A binder to this site on the molybdopterin synthase sulfur carrier subunit from Chloroflexota faces a mixed chemical problem. Aliphatic and aromatic side chains lie exposed on the strands, charged residues sit around them, and a tail rich in proline and glycine offers little but backbone for hydrogen bonding. The binder here is an antibody Fv. All structures and binding outcomes described are computed predictions, with no affinity measurements behind them.

Target sequence: MSGYSVNHIKLLFFATIRDRIGMKSLELDVPSDMTVKKLKEKLAEEYPGLKDSMKSVLIAVNHEYAFDEAILPGDAEIALFPPVSGG

Starting Fv: VH: QVQLQESGPGLVKPSQTLSLTCSFSGFSLSTPSIGVGWIRQPSGKGLEWLAHIYGDGSTYYNPSLKSRLTISKDTSKNQVSLKITSVTAADTAVYFCARQRGPYPPLDSWGQGTLVTVSS VL: DIQMTQSTSSLSASVGDRVTITCRASQSVSDLLNWYQQKPGKAVKLLIYWADRLQSGVPSRFSGSGSGTDYTLTISSLQQEDFATYFCQQSLEFPYTFGQGTKLEIK

Binder residues are marked HC (heavy chain) or LC (light chain), and unmarked residues belong to the target. Numbering is sequential along each chain and follows no antibody scheme. Each design is made from, and compared with, the best one so far, called the parent.

## Design 1: HC P103W/Y104V

Both changes fall in CDR-H3. HC P103 rests against L58 and Y65, while HC Y104 contacts F81, P82 and V84 and hydrogen bonds to the P82 backbone. Predicted affinity is much lower, and the starting Fv remains the parent. No reliable binding arrangement emerges. Losing the rigid proline, the tyrosine's ring and hydroxyl, or both may disrupt the fit of the loop.

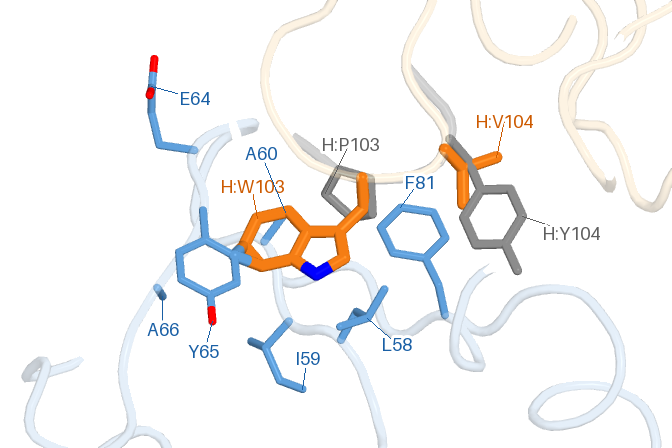
HC P103W/Y104V near target L58, Y65 and F81, with old side chains gray, new ones orange and target residues blue. Dashes in these pictures mark polar contacts in a single prediction; the discussion ignores those that don't recur across predictions.

## Design 2: HC I34A/LC D52N

Neither HC I34 in CDR-H1 nor LC D52 in CDR-L2 touches the target consistently. The modelled interaction gets stronger, and this design becomes the parent. The new residues also stay off the target, but HC P105 gains contact with Y65 and HC Y104 loses V84. An indirect adjustment of the loops is possible, though the contacts do not explain the gain.

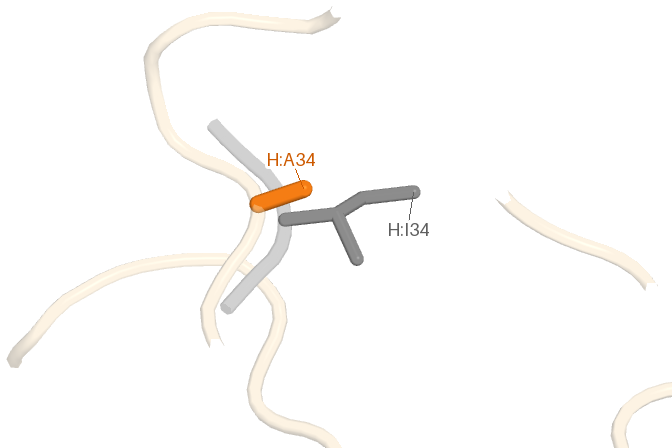
HC I34A, with no target residue close enough to draw.

## Design 3: HC Y60V/LC D31V

HC Y60 in CDR-H2 lies against V84, and LC D31 in CDR-L1 forms salt bridges with R18 and K24. The predicted effect is strongly negative, so neither change is kept. The Fv can no longer be placed on the target with confidence. Valine can neither pair with a basic residue nor match the reach of tyrosine, and either deficit could be responsible.

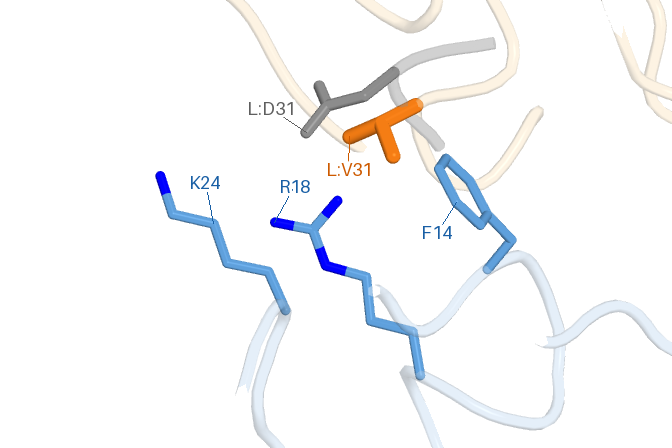
LC D31V with target F14, R18 and K24.

## Design 4: HC G102I/P105M

In CDR-H3, HC G102 only grazes Y65, while HC P105 sits against it. Predicted binding is greatly improved, and both changes enter the parent. HC I102 now contacts L58, A60, E64 and Y65, HC M105 reaches H63, and HC P103 picks up L58. The larger nonpolar side chains probably bury surface that glycine and proline leave open, although their contributions cannot be separated.

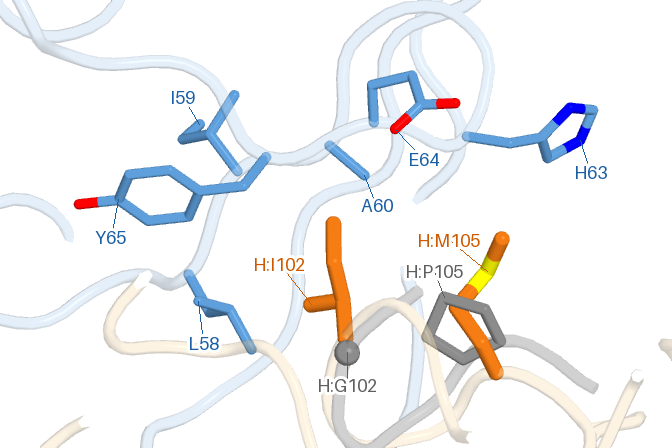
HC G102I/P105M with target L58, A60, H63, E64 and Y65.

## Design 5: HC S33D/LC R53T

HC S33 in CDR-H1 touches Y65, and LC R53 in CDR-L2 forms a salt bridge with E77. Predicted binding is essentially unchanged, and the parent stays. HC D33 still meets Y65, whereas LC T53 loses touch with the target. The E77 bridge may be worth little, as is common for ion pairs that compete with water.

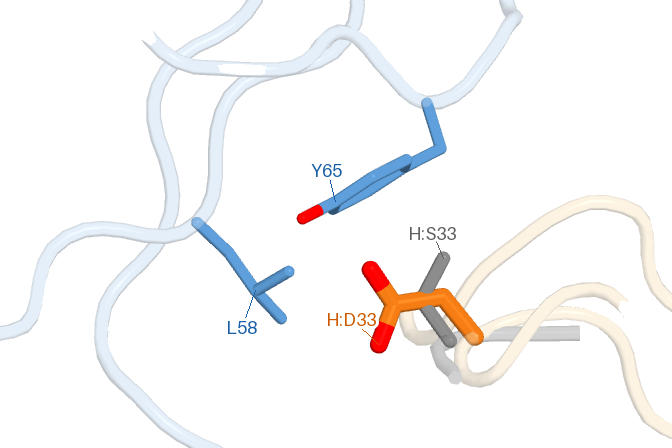
HC S33D beside target L58 and Y65.

## Design 6: HC R101S/LC S30V

HC R101 in CDR-H3 pairs with the charge of E64, and LC S30 in CDR-L1 hydrogen bonds to the A15 backbone. These changes are predicted to weaken binding sharply and are dropped. HC S101 bonds to the H63 backbone, HC R99 takes over the E64 bridge, and LC V30 leans on R18 without the bond to A15. The replacement contacts apparently fail to make up for one or both of the original polar interactions.

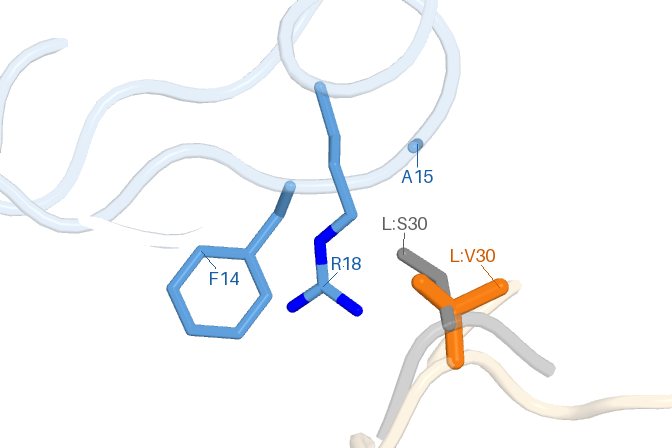
LC S30V with target F14, A15 and R18.

## Design 7: HC M105L/LC P95S

HC M105 contacts H63, while LC P95 in CDR-L3 has no lasting target contact. The predicted effect is about neutral, leaving the parent in place. HC L105 keeps H63 and adds F81, which suggests that another nonpolar side chain of similar size can do the work of methionine.

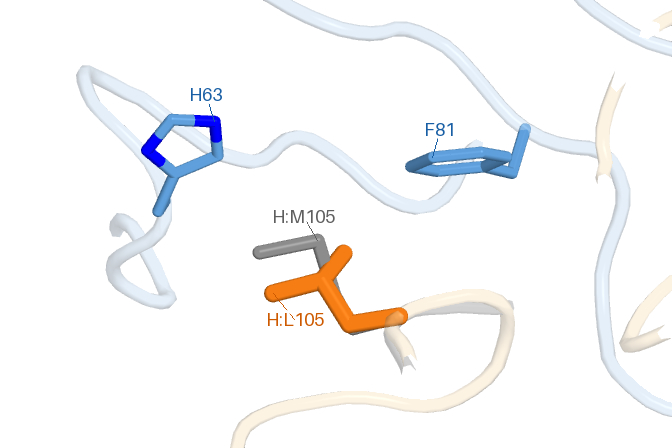
HC M105L near target H63 and F81.

## Design 8: HC M105V/LC Y49Q

Both original residues lie against H63, and the framework residue LC Y49 also hydrogen bonds to it. Predicted affinity is lower, and the parent is retained. LC Q49 preserves a hydrogen bond but not the packing, and HC V105 no longer holds contact with the target. Uncovering H63 at both positions is a likely cause.

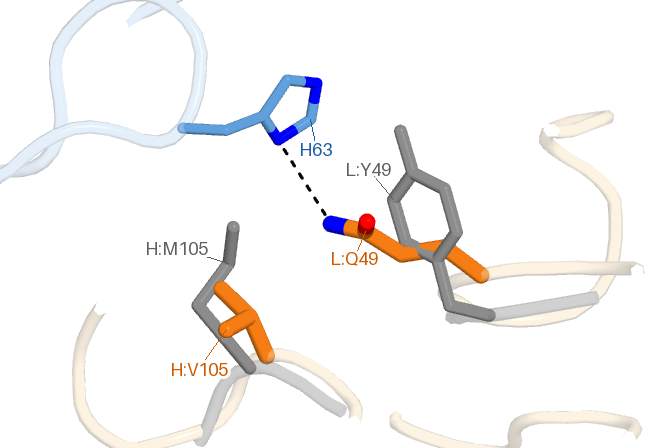
HC M105V/LC Y49Q around target H63.

## Design 9: HC S33P/LC D31W

In the parent, HC S33 meets Y65 and LC D31 bridges to R18 and K24. The modelled interaction gets much weaker, and the changes are discarded. The Fv shifts on the target: LC W31 lies against F14, H63 and A79, HC P33 leaves Y65, and HC I102 loses L58, A60 and E64. As in design 3, a large loss accompanies removal of the aspartate, consistent with its charge helping to position the Fv, though the proline may also contribute.

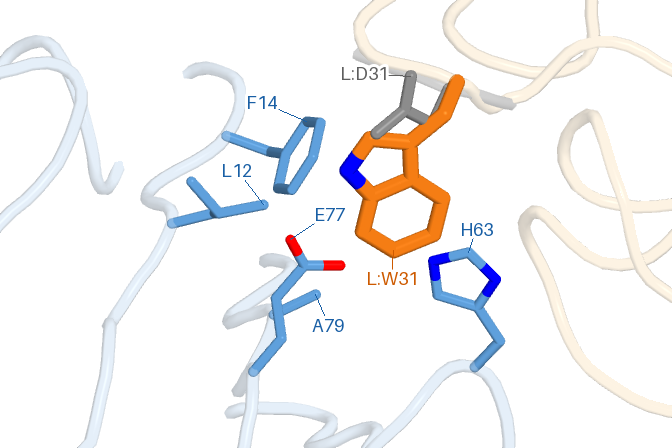
LC D31W near target F14, H63 and A79, with the old binder overlaid on the new pose.

## Design 10: HC Y104V/LC F94S

HC Y104 covers L58, F81 and P82 and hydrogen bonds to the backbone of P82 and P83. LC F94 in CDR-L3 rests on V84. Predicted binding is greatly reduced, so the parent stands. HC V104 retains only F81, while LC S94 forms hydrogen bonds with the backbone of S85 and G87. Bonds to a probably flexible tail seem a poor exchange for aromatic packing and the tyrosine's own hydrogen bonds.

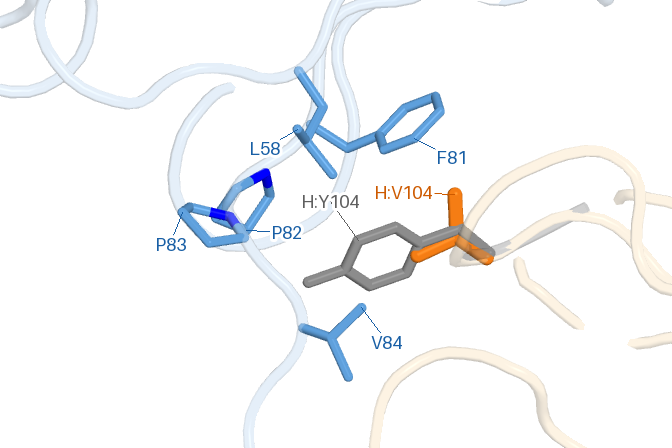
HC Y104V with target L58, F81, P82, P83 and V84.

## Design 11: HC S33T/LC L92A

HC S33 contacts Y65, and LC L92 in CDR-L3 contacts A15. Predicted affinity stays about level, and the changes are not carried forward. HC T33 maintains the Y65 contact, while LC A92 gives up A15. That leucine contact therefore appears dispensable.

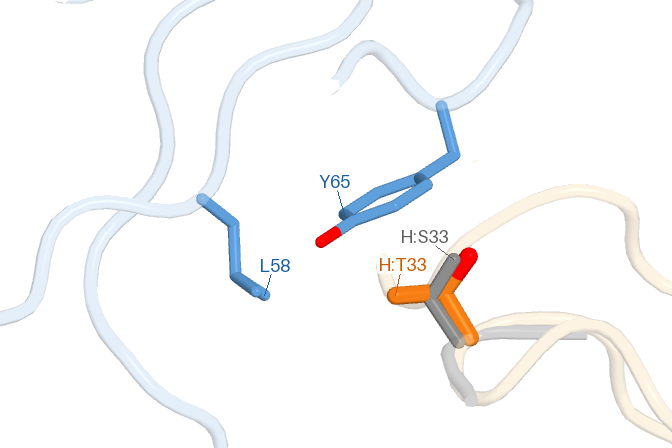
HC S33T beside target L58 and Y65.

## Design 12: HC I102Y/LC Y49H

HC I102 sits against L58, A60, E64 and Y65, and LC Y49 both covers H63 and hydrogen bonds to it. The pair is predicted to weaken binding and is not adopted. HC Y102 gains H63 and F81 but loses Y65, and LC H49 only brushes H63. Possible costs include the looser hold on H63 and a hydroxyl placed near nonpolar surface.

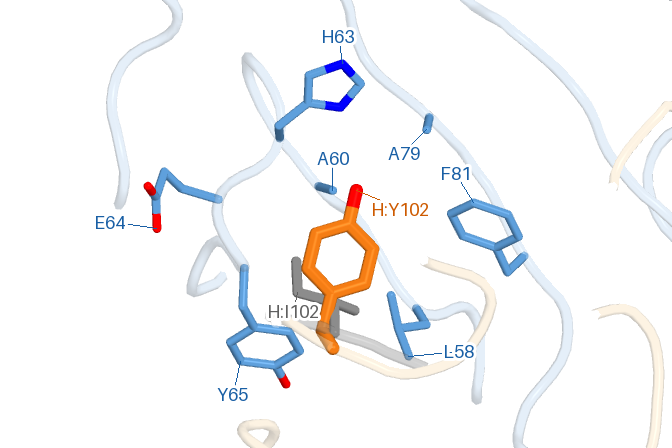
HC I102Y among target L58, A60, H63, E64, Y65 and F81.

## Design 13: HC I102F/LC Y49I

The same positions change again, HC I102 on the patch around A60 and Y65, and LC Y49 at H63. Predicted binding is roughly unchanged, and the parent is kept. HC F102 contacts A60, H63, E64, Y65 and F81, while LC I49 scarcely reaches H63. Because that contact fades here too, its loss alone seems insufficient to explain design 12. Phenylalanine may compensate better than tyrosine, or isoleucine may suit the framework better than histidine.

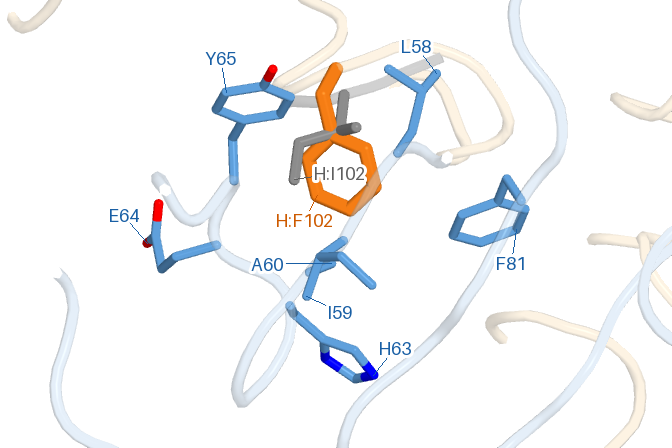
HC I102F among target A60, H63, E64, Y65 and F81.

## Design 14: HC I102F/LC L32M

The same replacement of HC I102 now accompanies a change at LC L32, a CDR-L1 residue that lies against F14. Predicted affinity is far lower, and both changes are left behind. LC M32 touches F14 and F81, and HC F102 lacks the Y65 contact seen in design 13. That comparison casts suspicion on the flexible methionine, but the designs also differ at LC position 49, and the contacts do not account for so large a drop.

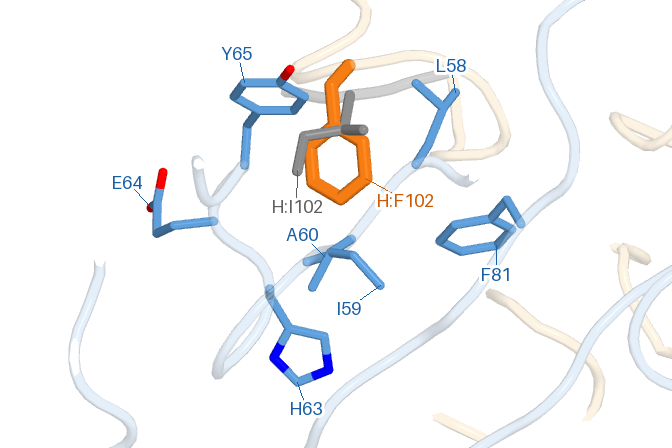
HC I102F with target L58, A60, H63, E64, Y65 and F81.

## Design 15: HC S33R/LC S30Y

HC S33 touches Y65, and LC S30 hydrogen bonds to the A15 backbone. The changes are predicted to strengthen binding, and this design becomes the parent. HC R33 stays on Y65. LC Y30 spreads over A15, R18 and D19, with a hydrogen bond to D19 and another from its backbone to R18, while HC I102 loses L58 and E64. The tyrosine's mix of packing and polar bonding plausibly suits this charged helix, although the arginine may share the credit.

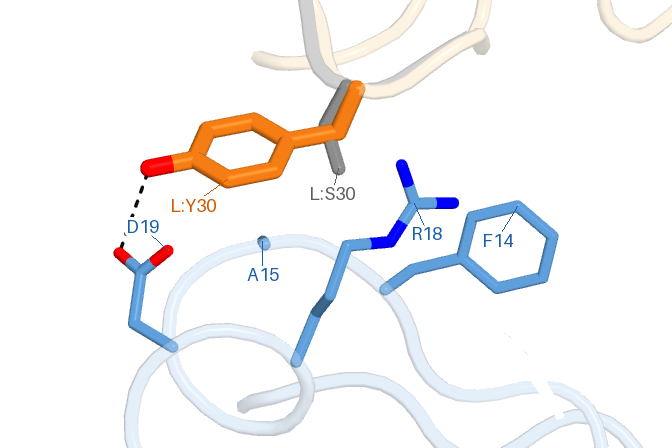
LC S30Y with target F14, A15, R18 and D19.

## The best design and what the target favors

Design 15 is the best overall, carrying HC S33R/I34A/G102I/P105M and LC S30Y/D52N. Its interface is modelled with confidence, and its predicted binding is much stronger than that of the starting Fv.

Final Fv: VH: QVQLQESGPGLVKPSQTLSLTCSFSGFSLSTPRAGVGWIRQPSGKGLEWLAHIYGDGSTYYNPSLKSRLTISKDTSKNQVSLKITSVTAADTAVYFCARQRIPYMPLDSWGQGTLVTVSS VL: DIQMTQSTSSLSASVGDRVTITCRASQSVYDLLNWYQQKPGKAVKLLIYWANRLQSGVPSRFSGSGSGTDYTLTISSLQQEDFATYFCQQSLEFPYTFGQGTKLEIK

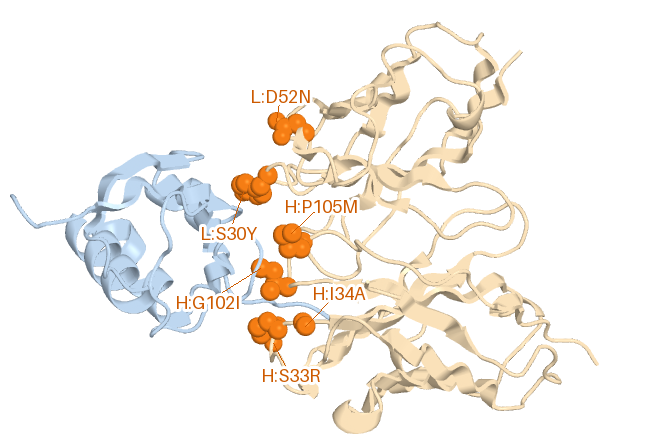
The final complex, with the target pale blue, the binder pale orange and side chains that differ from the start as orange spheres.

The predictions favor a CDR-H3 that covers the target's strands and adjoining loops with nonpolar side chains. That means isoleucine at HC 102 over A60 and Y65, with phenylalanine tolerated in one pairing, and methionine or leucine at HC 105 against H63. Between them, HC P103 contacts L58 and HC Y104 links F81 to the backbone of the tail. HC Y60 and LC F94 supply aromatic contact with V84, while LC L32 and the untested LC W50 cover F14.

Around this core, the predictions favor matched polar chemistry: aspartate at LC 31 for R18 and K24, arginine at HC 101 for E64, and tyrosine at LC 30 for R18 and D19. HC 33 accepts several polar side chains, and the contacts of LC R53 and LC L92 appear optional.

Since every design carries paired changes, these assignments remain inferences. On that basis, the predictions argue against shrinking the aromatics along the tail, removing the charge at LC 31 or HC 101, putting methionine at LC 32, or stripping H63 of its packing from HC 105 and LC 49 together.